The target is glucosamine 6-phosphate N-acetyltransferase from Strongyloidea.

Target sequence: MFNPELLTPEVVGQVQNGFLVRPLKISDYDNGFLDVLAQLTTVGEISREAFEERFRSMSMTRPLAYYVVVVEDLSNGRVVGAATLVIEWKFIHQAGCRGRVEDVVVDKEMRGRKMGALLNRILVALAKQILRS

Starting minibinder: QEFTEDDALEFFGDFPDEIGVEPTIEIYEDPDSDDDDDFIMHYYYFDKETGEWKLFFVMQGDKLIFWAILEQ

A model of the two together, with the target as the first chain:
């Protein structure tokens, strides 16, 4: 979804062995992303075409406003966590902006590993870098 | 008696997992600070009873400046 080089070691910090934090990929339609997201709230039926259209629309915002991050379980390639950072570009406060970390979800089988806290920390760090620039 | 940003992030990360609520964090630069690293952070949760997002607490850097009694 966004340039993976933005997920520097400073931003990501320490990740438990066997897991990878990365941007959402369009192929994650097939890797359980929507199944994990459905544990948070109602997702409903989303076709591949609708998913891909939304993915492209979000990834093509200028300036970029959407940063969707996932946790991948490297043992099976499945998405087990997700979170979204939204950047709201504004005129108020001398053309400032606001970061919003939302849609944080961790697969029920992965709870107790502090992945929600990890996702929050990563996206807060990313937001701070964007807001400073 | 320090409650740092790291403490807040860790606390807030555990809270949704334990009671199954949706968390949201809003991040702003502190407009009153010359230090680019000073941020104000609003921590929200979704209250299923009211259908509303509610402010839980506010951090200014490493300082807790607001705390709602809704968790207690």
């Amino acid at each position: 979804m966004f340039n993976p080089e933005l997920l520097t070691p400073e931003v990501v910090g320490q990740v438990q062995n066997g897991f990878l934090v990365r941007p959402l990929k369009i192929s994650d339609y097939d890797n359980g992303f929507l199944d994990v997201l459905a544990q948070l709230t109602t997702v409903g039926e989303i076709s591949r075409e609708a998913f891909e259209e939304r993915f492209r629309s979000m990834s093509m915002t200028r300036p970029l406003a959407y940063y969707v991050v996932v946790v991948e379980d490297l043992s099976n390639g499945r998405v087990v966590g997700a979170a979204t950072l939204v950047i709201e570009w504004k005129f108020i406060h001398q053309a400032g902006c606001r970061g919003r970390v939302e849609d944080v979800v961790v697969d029920k089988e992965m709870r107790g590993r502090k992945m929600g806290a990890l996702l929050n920390r990563i996206l807060v760090a990313l937001a701070k870098q964007i807001l400073r620039s | 008696q320090e409650f740092t940003e790291d403490d807040a992030l860790e606390f807030f990360g555990d809270f949704p997992d334990e009671i199954g609520v949706e968390p949201t964090i809003e991040i702003y630069e502190d407009p009153d600070s010359d230090d680019d690293d000073d941020f104000i952070m609003h921590y929200y949760y979704f209250d299923k009873e009211t259908g509303e997002w509610k402010l839980f607490f506010v951090m200014q850097g490493d300082k807790l400046i607001f705390w709602a009694i809704l968790e207690q």

Every structure and binding outcome here is a computed prediction, and none has been measured.

What happens when the binder's phenylalanine 15 is changed to lysine and methionine 41 to leucine? The pair is predicted to be tolerated, with no gain, so the starting design remains the reference. Position 15, in the first helix, makes no lasting target contact either way. On the second strand, Leu41 rests against the target's Val124 as methionine does, suggesting that either hydrophobic side chain serves.

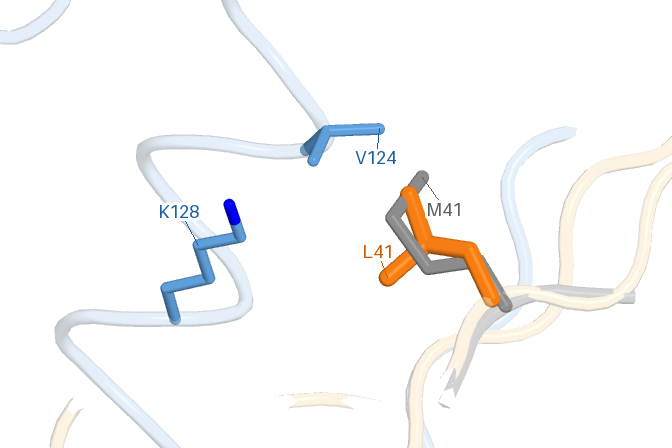
Methionine 41 to leucine near target Val124 and Lys128, with the old side chain gray, the new one orange and target residues blue. Here and below, any dashes link polar atoms that lie close in one sampled model; some don't hold up in repeat predictions, and the text doesn't count them.

How does the binder fare with isoleucine 27 to valine and glutamate 29 to proline, both in its first strand? The predicted effect is neutral, and the reference stands. Val27 keeps the backbone hydrogen bond to the target's Gly99, while trading contact with target Val124 for Gly99, Lys128 and Leu131. Pro29 meets target Leu131 just as glutamate does.

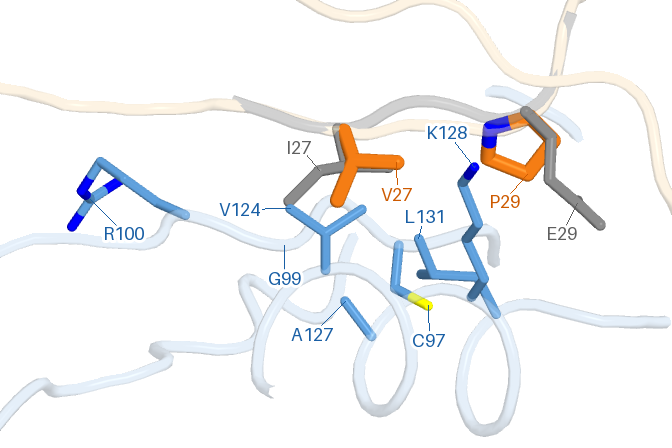
Isoleucine 27 to valine and glutamate 29 to proline, with target Gly99, Val124, Lys128 and Leu131.

What about isoleucine 25 to glutamate with tyrosine 28 to asparagine? This variant is far inferior by the score and cannot be placed reliably on the target. In the reference, Ile25 pairs its backbone with the target's Val101 and lies against Asn120 and Val124, while Tyr28 touches and hydrogen-bonds to target Arg98. Burying a charge at position 25 is a plausible cause, although the two mutations are not separated.

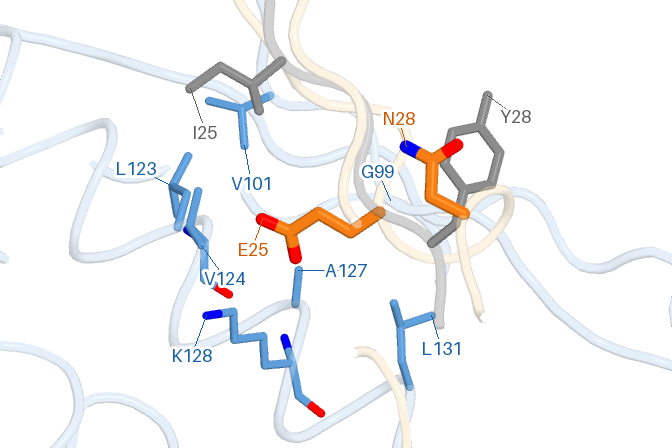
Isoleucine 25 to glutamate and tyrosine 28 to asparagine, overlaid on the earlier pose near target Gly99, Val101 and Val124.

How do glutamate 10 to aspartate and aspartate 37 to glutamine affect the design? They are predicted to be damaging. The shorter Asp10, in the first helix, loses the salt bridge to the target's Lys114, and the uncharged loop residue Gln37 only grazes target Arg132, formerly a salt-bridge partner. The binder's Glu5 also lets go of target Lys128. Lost charge pairing probably accounts for the decline.

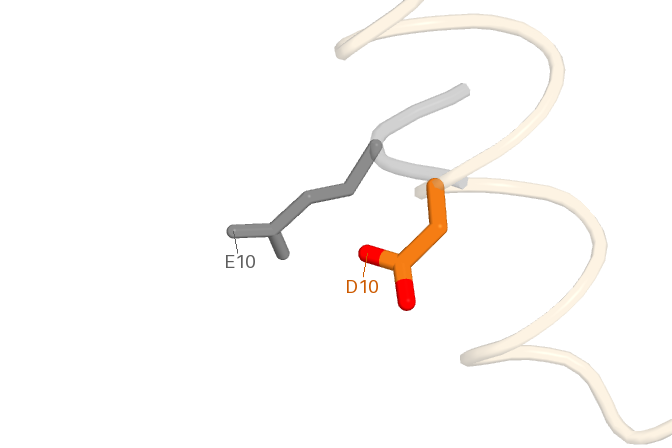
Glutamate 10 to aspartate, with the old binder overlaid on the new pose and no target residue close enough to draw.

What follows from leucine 9 to valine together with isoleucine 25 to arginine? The predicted effect is strongly negative, with no dependable binding pose. In the reference, the helix residue Leu9 leans on the target's Arg121, and shrinking it may contribute. However, both variants with a charge at position 25 fare very badly, which suggests that the patch around target Val124 needs a nonpolar partner.

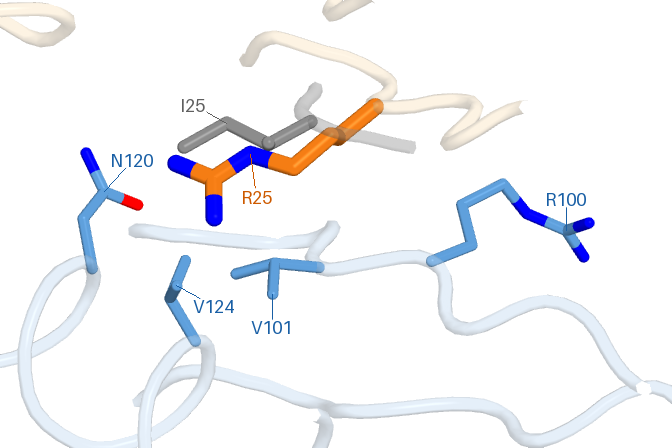
Isoleucine 25 to arginine, overlaid on the earlier pose among target Arg100, Val101, Asn120 and Val124.

Where do isoleucine 27 to glutamate and aspartate 36 to glutamate lead? They are predicted to be severely damaging, leaving the binder's placement uncertain. Asp36 sits in a loop without a stable target contact, and its replacement keeps the charge. Suspicion therefore falls on Glu27, which would put a carboxylate where isoleucine covers the target's hydrophobic Val124.

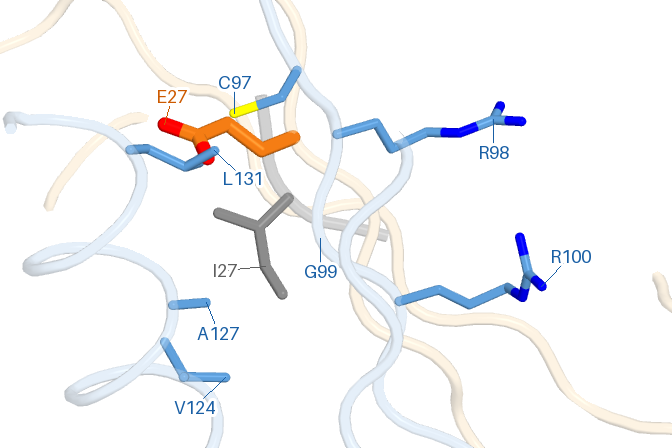
Isoleucine 27 to glutamate, overlaid on the earlier pose near target Gly99, Val124, Ala127 and Leu131.

What does glutamate 5 to aspartate do alone? The variant is inferior by the score. Asp5 still forms a salt bridge with the target's Lys128, but farther along the binder's helix, Glu10 loses its bridge to target Lys114. Perhaps the shorter side chain holds its partner only by nudging the helix.

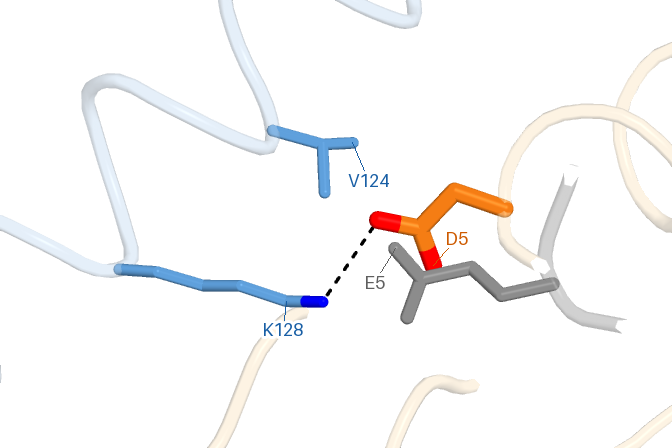
Glutamate 5 to aspartate, beside target Val124 and Lys128.

What is the result of glutamate 22 to tyrosine with tyrosine 28 to glutamate? The combination is predicted to be tolerated, and the reference is unchanged. At loop position 22, contact moves from the target's Leu40 to its Val104, Val105, Val106 and Gly116. Glu28 stays against target Arg98 without tyrosine's hydrogen bond. Either both positions are permissive, or a gain offsets a loss.

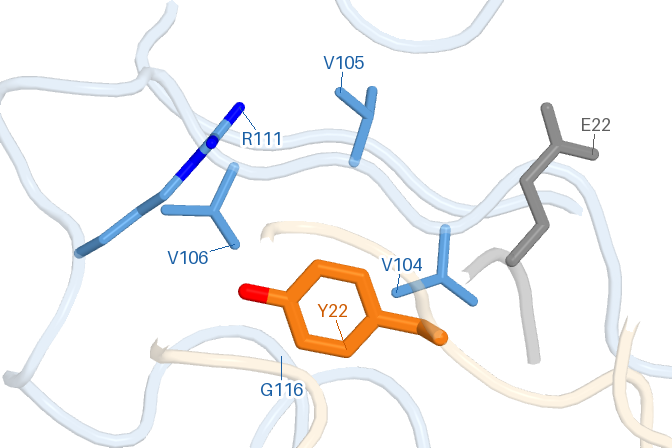
Glutamate 22 to tyrosine, with the old binder overlaid on the new pose near target Val104, Val105, Val106 and Gly116.

And glutamate 22 to glutamine by itself? Its predicted effect is neutral, so it is not adopted. The side chain shifts from the target's Leu40 to Val104, and the negative charge at this position appears dispensable.

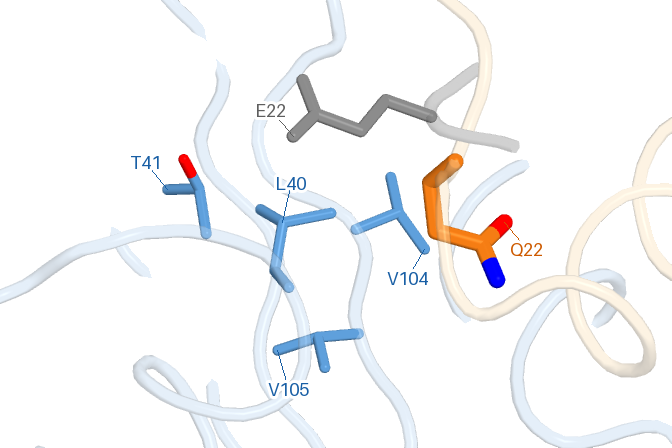
Glutamate 22 to glutamine, with target Leu40, Thr41, Val104 and Val105.

How does isoleucine 27 to proline turn out? It is predicted to be highly damaging, and no trustworthy pose emerges. Proline lacks the backbone amide hydrogen used in strand pairing and fits poorly within a sheet. It probably disrupts the bond to the target's Gly99, which both isoleucine and valine maintain.

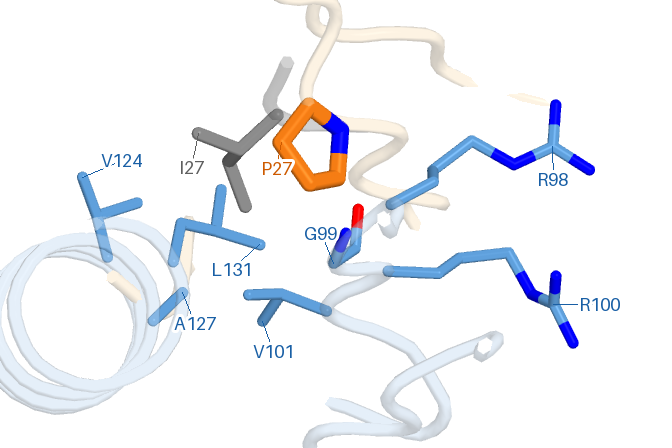
Isoleucine 27 to proline, overlaid on the earlier pose near target Gly99, Val101 and Val124.

What comes of threonine 24 to valine and tyrosine 28 to tryptophan? The variant is level with the reference by the score and is set aside. Val24 lies against the target's Arg100, as the similarly shaped threonine does. Trp28 gives up the hydrogen bond to target Arg98 but still touches it, and also reaches Ile92 and His93. The wider contact brings no evident net benefit.

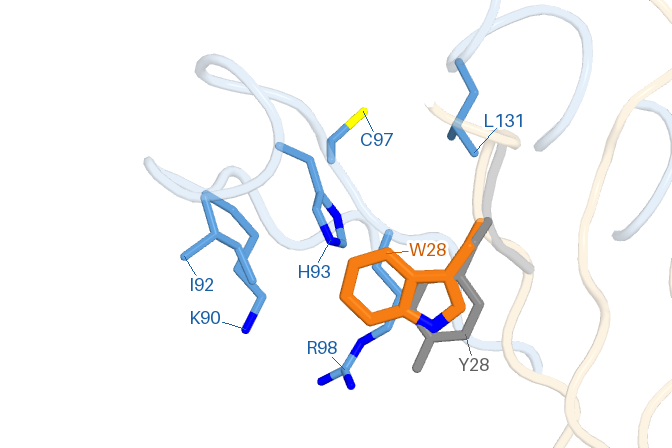
Tyrosine 28 to tryptophan, near target Ile92, His93 and Arg98.

What happens with leucine 9 to isoleucine? This mutation is predicted to be advantageous, and the variant becomes the reference. Leucine touches the target's Arg121, whereas Ile9 also reaches Asn120 and Val124. The binder's backbone at Ile9 and Phe12 now hydrogen-bonds to target Asn120, and Glu10 meets target Ala117. Branching nearer the backbone seems to seat the binder's helix more closely against the target's.

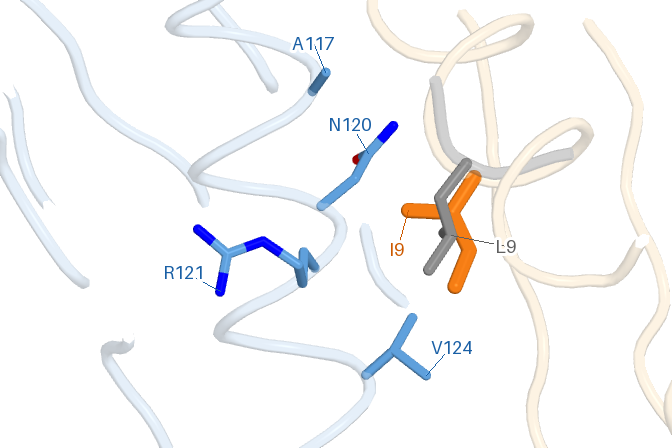
Leucine 9 to isoleucine, with target Ala117, Asn120, Arg121 and Val124.

With Ile9 in place, how do aspartate 36 to serine and lysine 48 to glutamate fare? Their predicted effect is negative. Both lie in loops: position 36 only brushes the target's Arg132 either way, while Glu48 largely loses lysine's contact with target Thr41. The pose shifts, parting Ile9 from target Asn120 and Glu5 from target Lys128. These losses may explain the result, though which mutation triggers them is unclear.

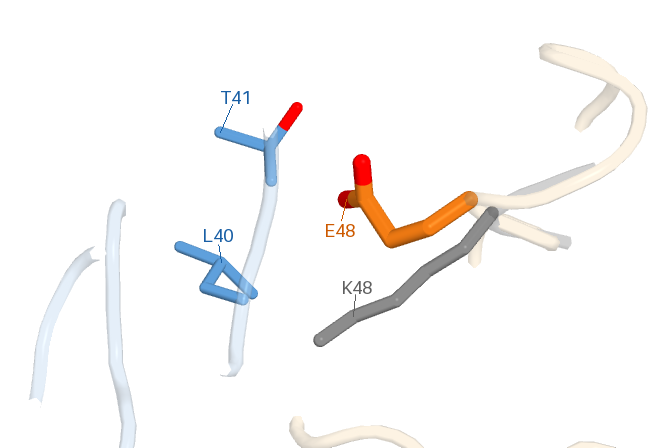
Lysine 48 to glutamate, with the old binder overlaid on the new pose beside target Leu40 and Thr41.

What about isoleucine 9 to leucine combined with glycine 13 to isoleucine? By the score, this variant is greatly inferior. Leu9 retreats to the target's Arg121, and the binder's backbone bonds to target Asn120 vanish. Ile13 presses on target Ala117, where glycine only skims the surface. Leu9 alone would merely restore the starting design, so the larger drop suggests that a bulky residue 13 wedges the helices apart.

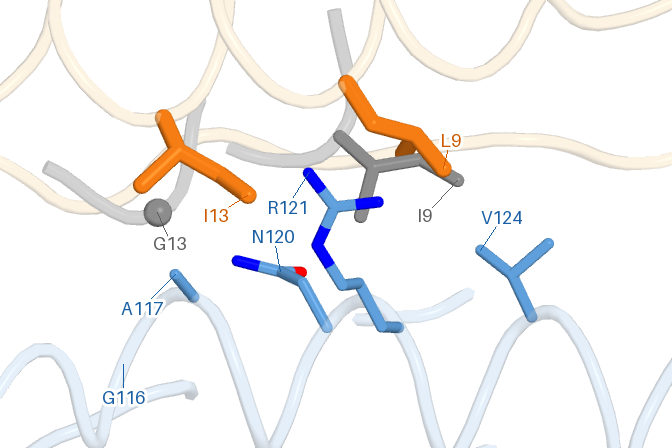
Isoleucine 9 to leucine and glycine 13 to isoleucine, with target Ala117, Asn120, Arg121 and Val124.

How does the design respond to phenylalanine 12 to tyrosine and glutamate 26 to phenylalanine? The pair is predicted to be damaging. Phe26 lies against the target's Arg98 and Arg100 but cannot keep glutamate's salt bridge to Arg98. In the helix, Tyr12 and Ile9 lose their backbone bonds to target Asn120. Either mutation could be responsible.

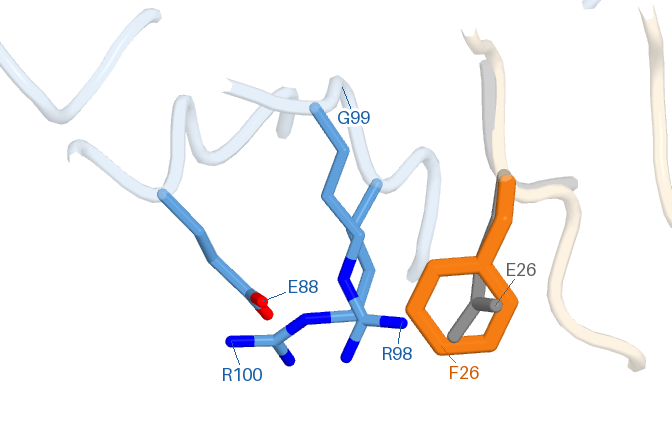
Glutamate 26 to phenylalanine, near target Glu88, Arg98 and Arg100.

What do glycine 13 to serine and proline 23 to glycine bring? The predicted effect is positive, and both enter the reference. Ser13 sits against the target's Ala117 and hydrogen-bonds to Asn120, while the backbone bonds from the binder's Ile9 and Phe12 disappear. Position 23, in the first strand, has only marginal contact with target Val101 either way. Serine seems small enough for a gap that isoleucine crowds, but Gly23 may share the credit.

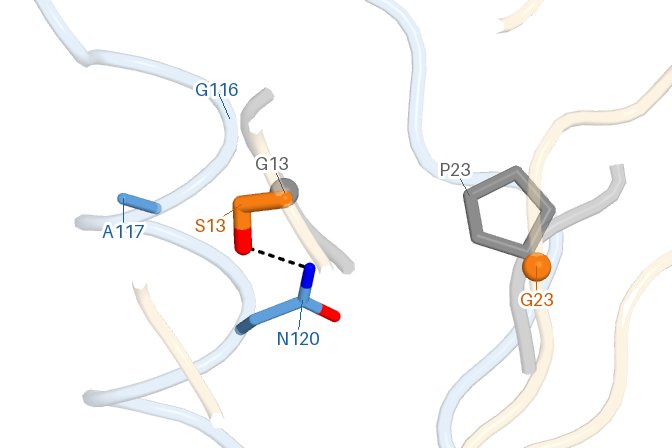
Glycine 13 to serine and proline 23 to glycine, with target Gly116, Ala117 and Asn120.

What is the effect of proline 16 to threonine with alanine 68 to lysine? This variant is superior by the score and becomes the reference. Neither position, in the first helix and fourth strand respectively, touches the target consistently before or after, so contacts do not explain the gain. An effect on the binder's own fold is possible.

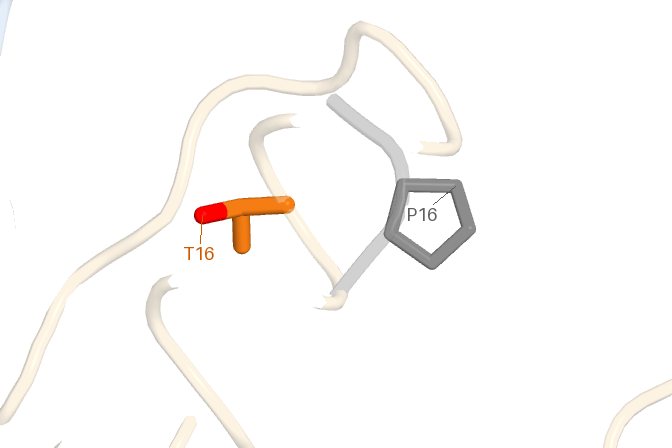
Proline 16 to threonine, with no target residue close enough to draw.

That variant is the best overall, carrying Ile9, Ser13, Thr16, Gly23 and Lys68. It is predicted to be far superior to the start, with a confidently modelled interface.

Final sequence: QEFTEDDAIEFFSDFTDEIGVEGTIEIYEDPDSDDDDDFIMHYYYFDKETGEWKLFFVMQGDKLIFWKILEQ

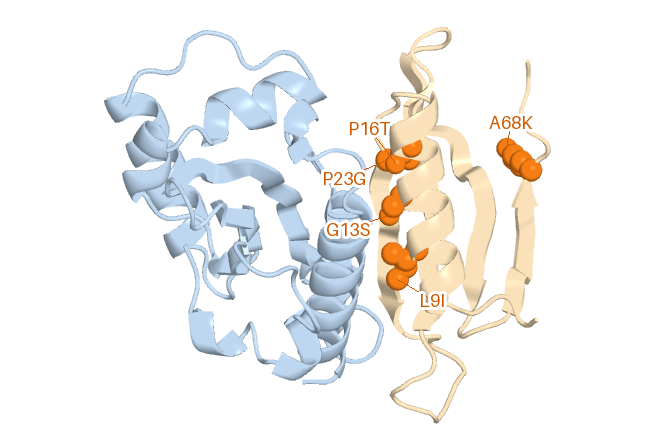
The final complex, with the target pale blue, the binder pale orange and side chains that differ from the start as orange spheres.

For this target, the predictions favor a binder strand that pairs with the target's Gly99 and Val101, with branched hydrophobic residues at binder positions 25 and 27. Isoleucine suits both, and valine is tolerated at 27. The target's helix around Asn120 and Val124 is best met by isoleucine at binder position 9 and a small residue such as serine at 13. Methionine or leucine at 41 adds cover for target Val124, while the binder's Phe39, never varied, lies against target Lys128, Leu131 and Arg132.

Around this core, the predictions favor acidic binder residues facing the target's basic ones: Glu5 with Lys128, Glu10 and Asp14 with Lys114, Asp17 with Arg111, Glu26 with Arg98, and Asp37 with Arg132. Binder positions 22, 24, 28 and 29 appear more accommodating. The predictions argue against proline at 27 and a shorter acid at 5. On the less direct evidence of paired mutations, they also discourage charge at 25 or 27, bulk at 13, and shortening or removing the acids that form salt bridges.